The target is the cytochrome b5 heme-binding domain of neuferricin from Danio rerio.

Target sequence: LLTKEQLSLYNGGKNSKGLYLAILGQVFDVEKGRKHYGPGGGYHFFTGKDASRAFITGDFTEAGLSNDVSDFSESQIVALYDWLSFYQRDYTPVGKLI

Starting nanobody, numbered sequentially along its chain: EVQLVESGGGLVQAGGSLRLSCAASGFTFSSYNMDWYRQAPGKQRVVVASIFSNGFIFYSNSVKGRFTISRDNAKNTVYLQMNSLKPEDTAVYYCAAHPPFSSPDDDEYWGQGTQVTVSS

All structures here are computed, and every verdict on binding comes from assessing those predicted interfaces, with nothing measured.

In the binder's CDR3, E108 rests against target H36 and hydrogen-bonds to it and to the backbone of target G42. What is the predicted effect of E108→D on binding? Negative. The variant cannot be placed on the target with confidence. Aspartate keeps the charge but is one carbon shorter, so it may fail to reach those partners.

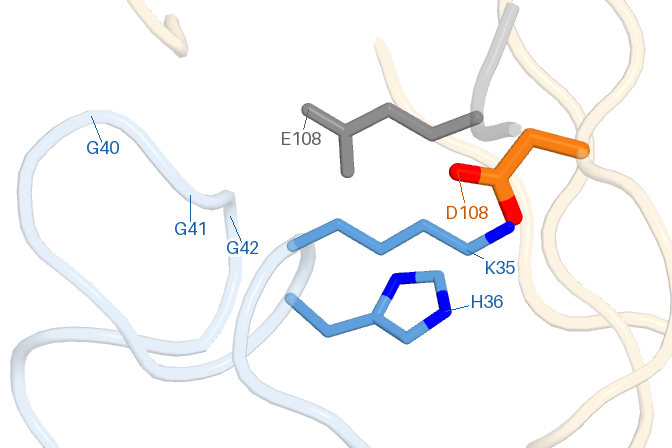
E108→D, with the old side chain in gray, the new one in orange, and target K35, H36 and G40 to G42 in blue. The close-ups each come from a single predicted structure, whose polar contacts are dashed; the text goes by what most predictions agree on, which may be fewer bonds.

F52, in the binder's CDR2, lies against target Y43, W83 and F86. Does modelled binding survive F52→Y intact? No, it weakens, and no reliable bound arrangement emerges. Tyrosine adds only a hydroxyl, which may find neither room nor a partner among these rings.

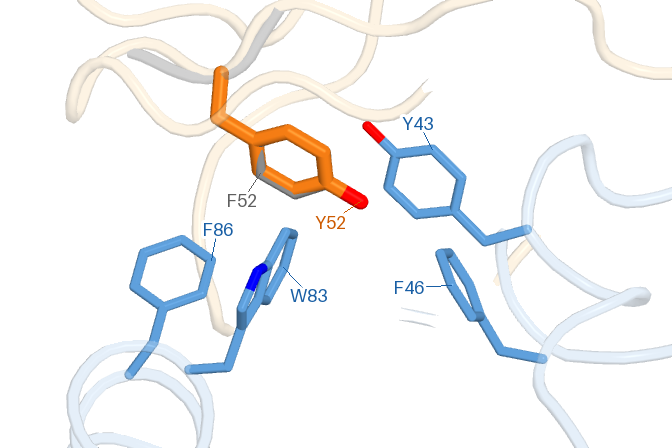
F52→Y overlaid on the parent's pose, with target Y43, F46, W83 and F86.

Binder F58, also in CDR2, touches target F45 and F60. Does F58→W reduce how well the binder holds on? Yes, the predicted hold is reduced, and the binder's placement becomes uncertain. Tryptophan is still aromatic, but its double ring may be too bulky here.

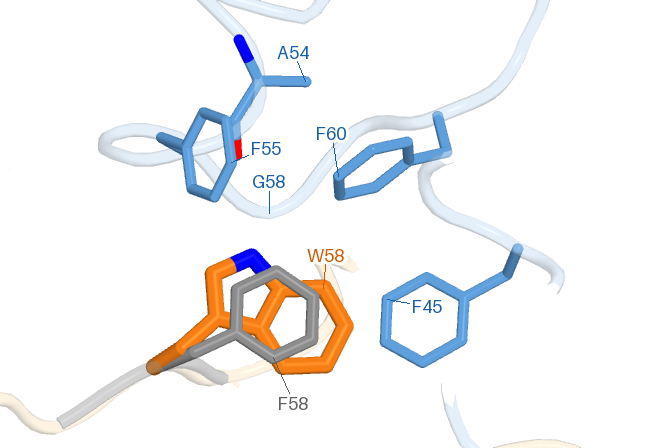
F58→W overlaid on the parent's pose, with target F45, F55 and F60.

Return to binder E108 and its hydrogen bonds to target H36 and G42. Is the E108→R variant worth pursuing? No, it is predicted to bind worse, with no dependable contacts to inspect. Arginine cannot accept hydrogen bonds as glutamate does, and its positive charge may be unwelcome near target K35.

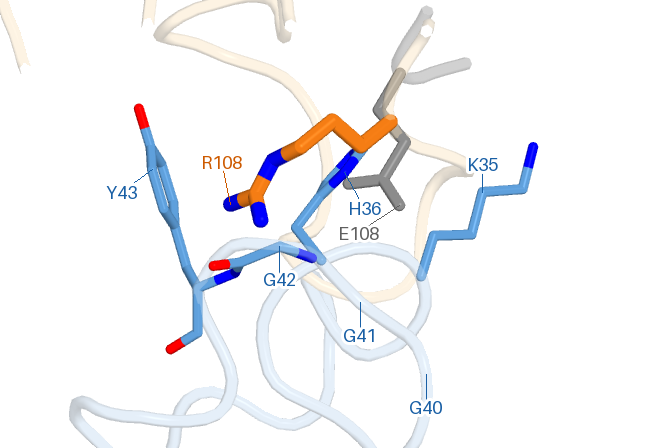
E108→R overlaid on the parent's pose, with target K35, H36, G42 and Y43.

H98, in the binder's CDR3, nestles against target H36, G42 and Y43. Does H98→P help or hurt? It hurts predicted binding, and the complex is left poorly defined. Proline removes the imidazole ring and constrains the backbone, so lost contact or a reshaped loop could be responsible.

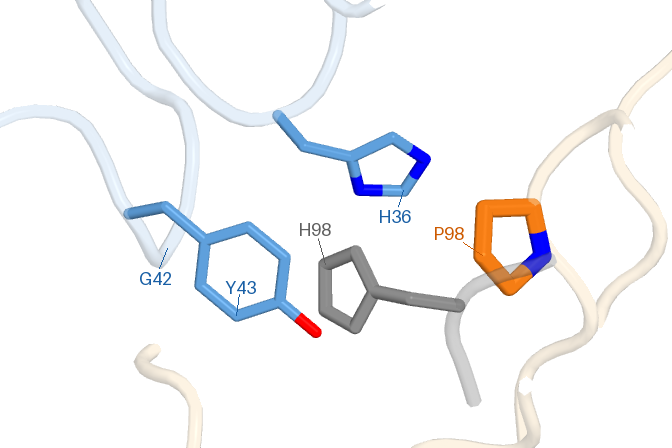
H98→P beside target H36, G42 and Y43.

Serine offers a small, neutral alternative to the binder glutamate that reaches target H36 and G42. What is the effect of E108→S on computed binding? Negative, again without a trustworthy placement. With aspartate, arginine and serine all falling short, the position seems to need glutamate's length and acidic tip together.

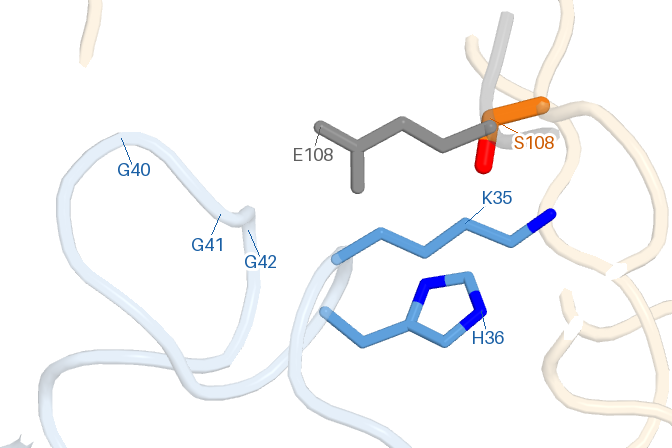
E108→S beside target K35, H36 and G40 to G42.

Binder S102, in CDR3, only grazes target D90. Does binding come through S102→T intact? No, it is predicted to weaken, and the binder's position is unresolved. So slight a contact does not explain the loss, though threonine's branched side chain might disturb the loop.

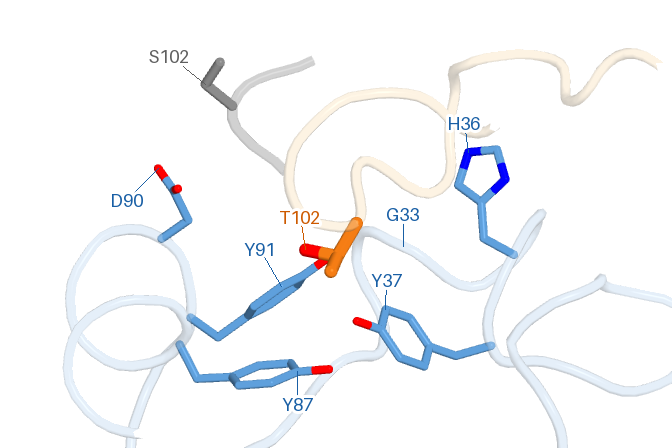
S102→T overlaid on the parent's pose, with target H36, Y37, Y87, D90 and Y91.

Next door in CDR3, binder F101 presses against target Y37, F86, Y87, D90 and Y91. Does F101→S loosen the binder's hold? No, the predicted hold becomes far firmer, and this variant becomes the parent. S101 hydrogen-bonds to target D90 and stays in contact with both D90 and Y91.

The change spreads across the interface. Binder S50 gains a hydrogen bond to target Y43, binder F58 now touches that same tyrosine, and binder E108 meets target K35. In exchange, binder Y37 loses its hydrogen bond to the target G42 backbone, while target H36 loses its contact with binder P99 and its hydrogen bond to the backbone of binder P104. A small hydroxyl plausibly suits the acidic D90 better than a phenyl ring, and removing the bulk may let the whole binder settle differently. A residue that touches many neighbours does not necessarily fit them well.

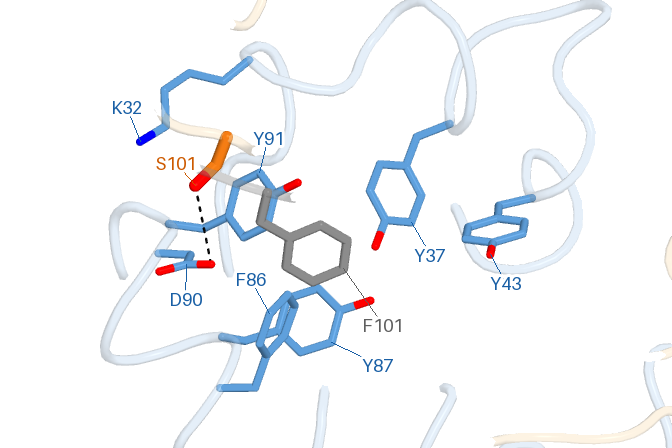
F101→S with target Y37, F86, Y87, D90 and Y91.

In this new parent, CDR3 residue P100 makes no consistent contact with the target. Is P100→L worth pursuing? No, it is expected to bind worse. The leucine merely brushes target F86 and D90. Binder S102 gains contact with target K32, but binder S101 loses its hydrogen bond and contact with target D90, and binder E108 parts from target K35. Proline probably serves by holding the loop in shape for its neighbours.

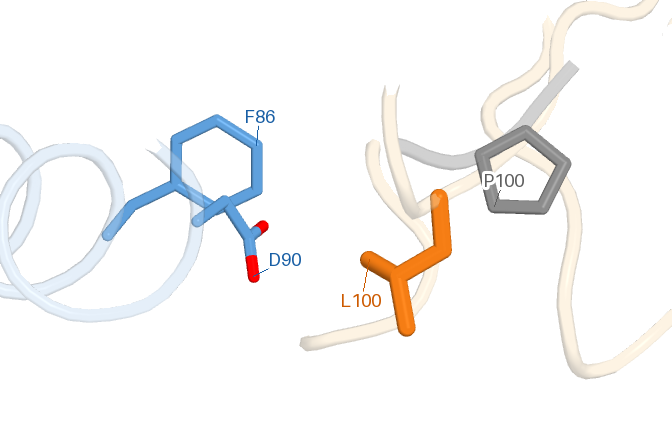
P100→L near target F86 and D90.

Binder S53, in CDR2, also lacks a regular partner on the target. What does S53→D do to predicted binding? Nothing much. The aspartate forms a salt bridge with target R89, yet the variant fares about the same, and the parent keeps serine. The attraction may only repay the cost of drawing the charged groups away from water.

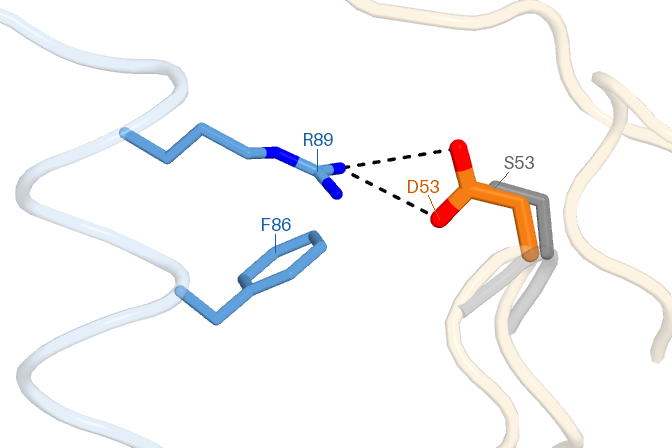
S53→D near target F86 and R89.

In the current parent, binder F58 is surrounded by target Y43, F46, F55, F60 and W83. Does modelled binding survive F58→Y intact? No, it weakens greatly, and no convincing complex is found. This aromatic pocket probably has little room for an added hydroxyl, and burying one without a hydrogen-bond partner is costly.

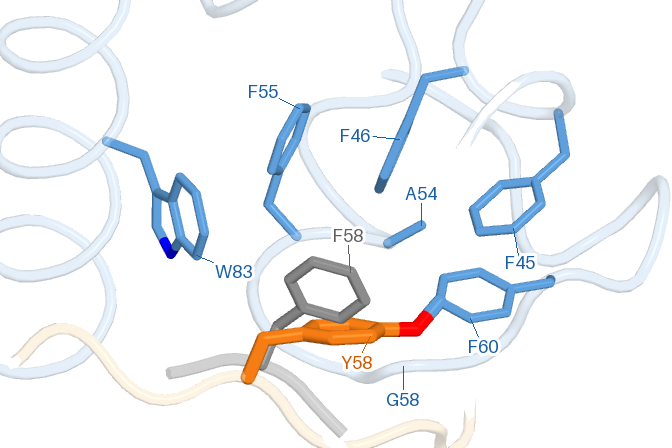
F58→Y among target F45, F46, F55, F60 and W83.

S50, in the binder's CDR2, hydrogen-bonds to target Y43. Does S50→V reduce the binder's grip? Yes, the computed grip is reduced. Valine touches Y43 but cannot hydrogen-bond through its side chain. Binder D35 and F58 stop packing against that tyrosine, and the backbone of binder D106 loses its bond to target K35. Binder Y37 regains its bond to the target G42 backbone and binder P99 its contact with target H36, apparently without making up the difference. A small polar group seems to suit Y43 better.

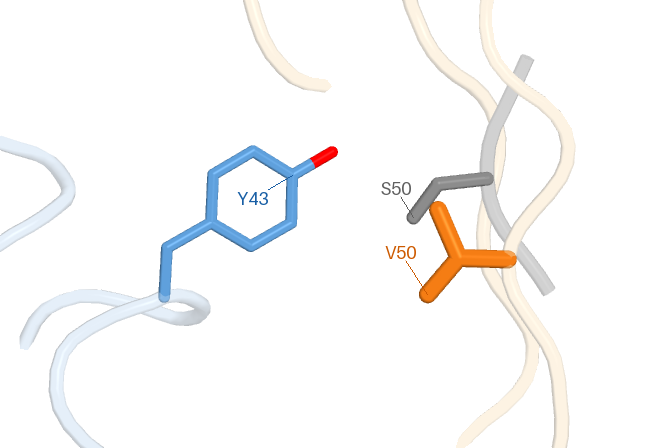
S50→V beside target Y43.

Binder Y59, at the end of CDR2, skims target G58 and F60. Does Y59→Q help or hurt? Neither, by prediction, so the parent stays. Glutamine skims the same pair. Target F60 trades contact with binder S60 for contact with binder V47, and binder S101 gains a hydrogen bond to the target D90 backbone. Position 59 appears peripheral enough to do without its ring.

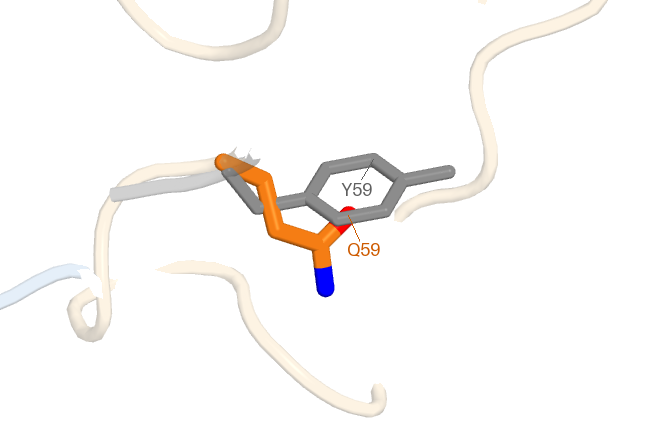
Y59→Q, with no target residue close enough to be drawn.

Consider binder F58 again, enclosed by target Y43, F46, F55, F60 and W83. What is the predicted effect of F58→R on binding? Strongly negative, with no credible docking arrangement. Arginine can stack against rings, but burying its charge here is probably too expensive. Together with the tryptophan and tyrosine variants, this suggests a pocket matched to phenylalanine in both size and nonpolar character.

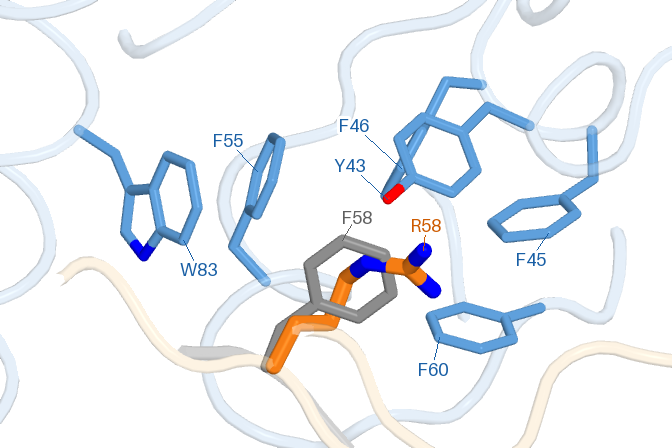
F58→R overlaid on the parent's pose, with target Y43, F45, F46, F55, F60 and W83.

Binder F52 still leans on target Y43, W83 and F86. Does binding remain intact with F52→L? No, it is predicted to weaken sharply, and where the binder sits becomes unclear. Leucine is hydrophobic but lacks a broad, flat face. Since tyrosine also loses ground here, the site seems to prefer a plain phenyl ring.

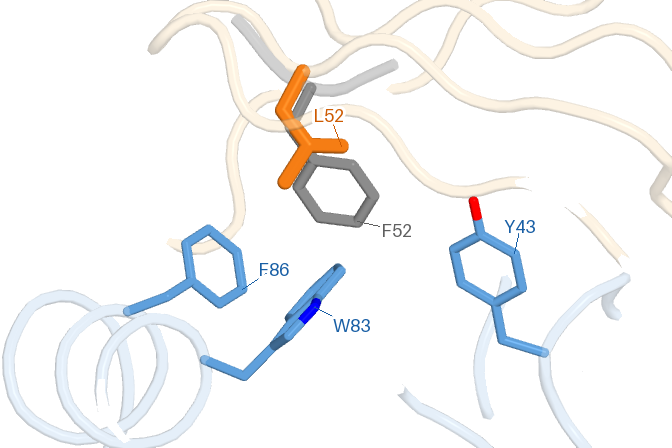
F52→L beside target Y43, W83 and F86.

F56, another CDR2 phenylalanine of the binder, lies against target D82, W83 and F86. Is the F56→N variant worth pursuing? Yes, it is predicted to bind better, and it becomes the parent. N56 gives up contact with target F86 but keeps D82 and W83, adding a hydrogen bond to the D82 backbone. Meanwhile, the hydrogen bond from binder S101 moves from the side chain of target D90 to its backbone. Position 56 probably sits at the polar rim of the aromatic patch, where a compact amide is more useful than a ring.

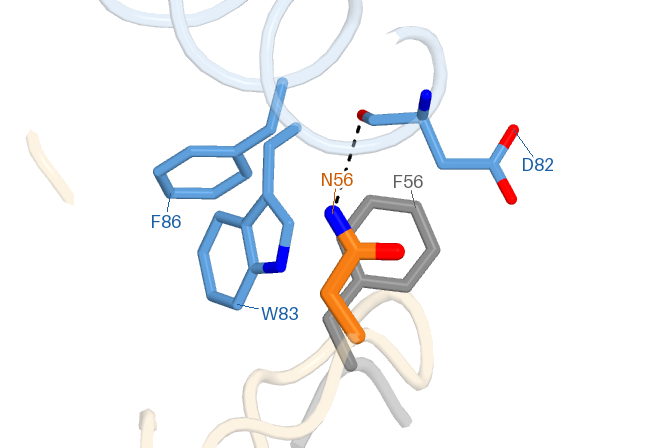
F56→N beside target D82, W83 and F86.

The best design overall is F56→N/F101→S. It is predicted to bind far better than the starting nanobody, although confidence in its modelled interface is only moderate.

Final sequence: EVQLVESGGGLVQAGGSLRLSCAASGFTFSSYNMDWYRQAPGKQRVVVASIFSNGNIFYSNSVKGRFTISRDNAKNTVYLQMNSLKPEDTAVYYCAAHPPSSSPDDDEYWGQGTQVTVSS

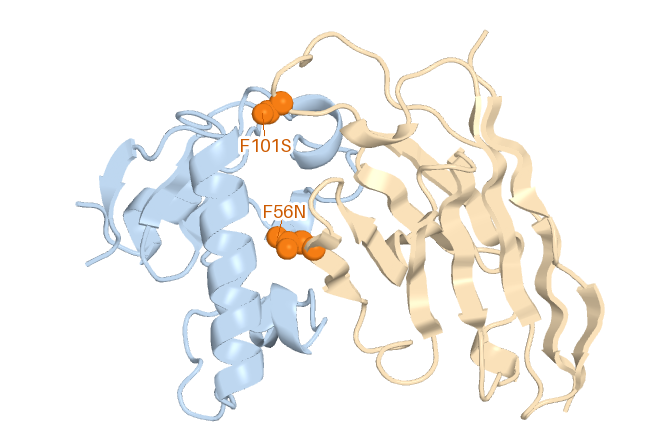
The whole final complex, with the target in pale blue, the binder in pale orange and the F56→N/F101→S side chains as orange spheres.

For this target, the predictions favor a nonpolar aromatic core bordered by small polar side chains. Binder F52 meets target Y43, W83 and F86, while binder F58 fills the pocket formed by target Y43, F46, F55, F60 and W83. Phenylalanine beats every replacement tried at both positions. At the border, asparagine at binder position 56 and serine at 101 are favored over phenylalanine, and they hydrogen-bond to the backbones of target D82 and D90, respectively.

The models also favor polar partners for target Y43, supplied by binder D35, S50 and H98. Target K35 and H36 are met by the acidic stretch of CDR3, with backbone hydrogen bonds from D105 and D106, a salt bridge from D107, and a full-length glutamate at 108. The roles of binder D35 and D105 to D107 rest on modelled contacts alone, since no variant changes them.

The predictions argue against adding a hydroxyl at binder position 52 or 58, removing the ring at 52, putting bulk or charge at 58, placing valine at 50, or shortening or reversing the charge of E108. They also favor leaving binder H98, P100 and S102 alone, perhaps to preserve the shape of CDR3, and they show no clear reward for a salt bridge to target R89.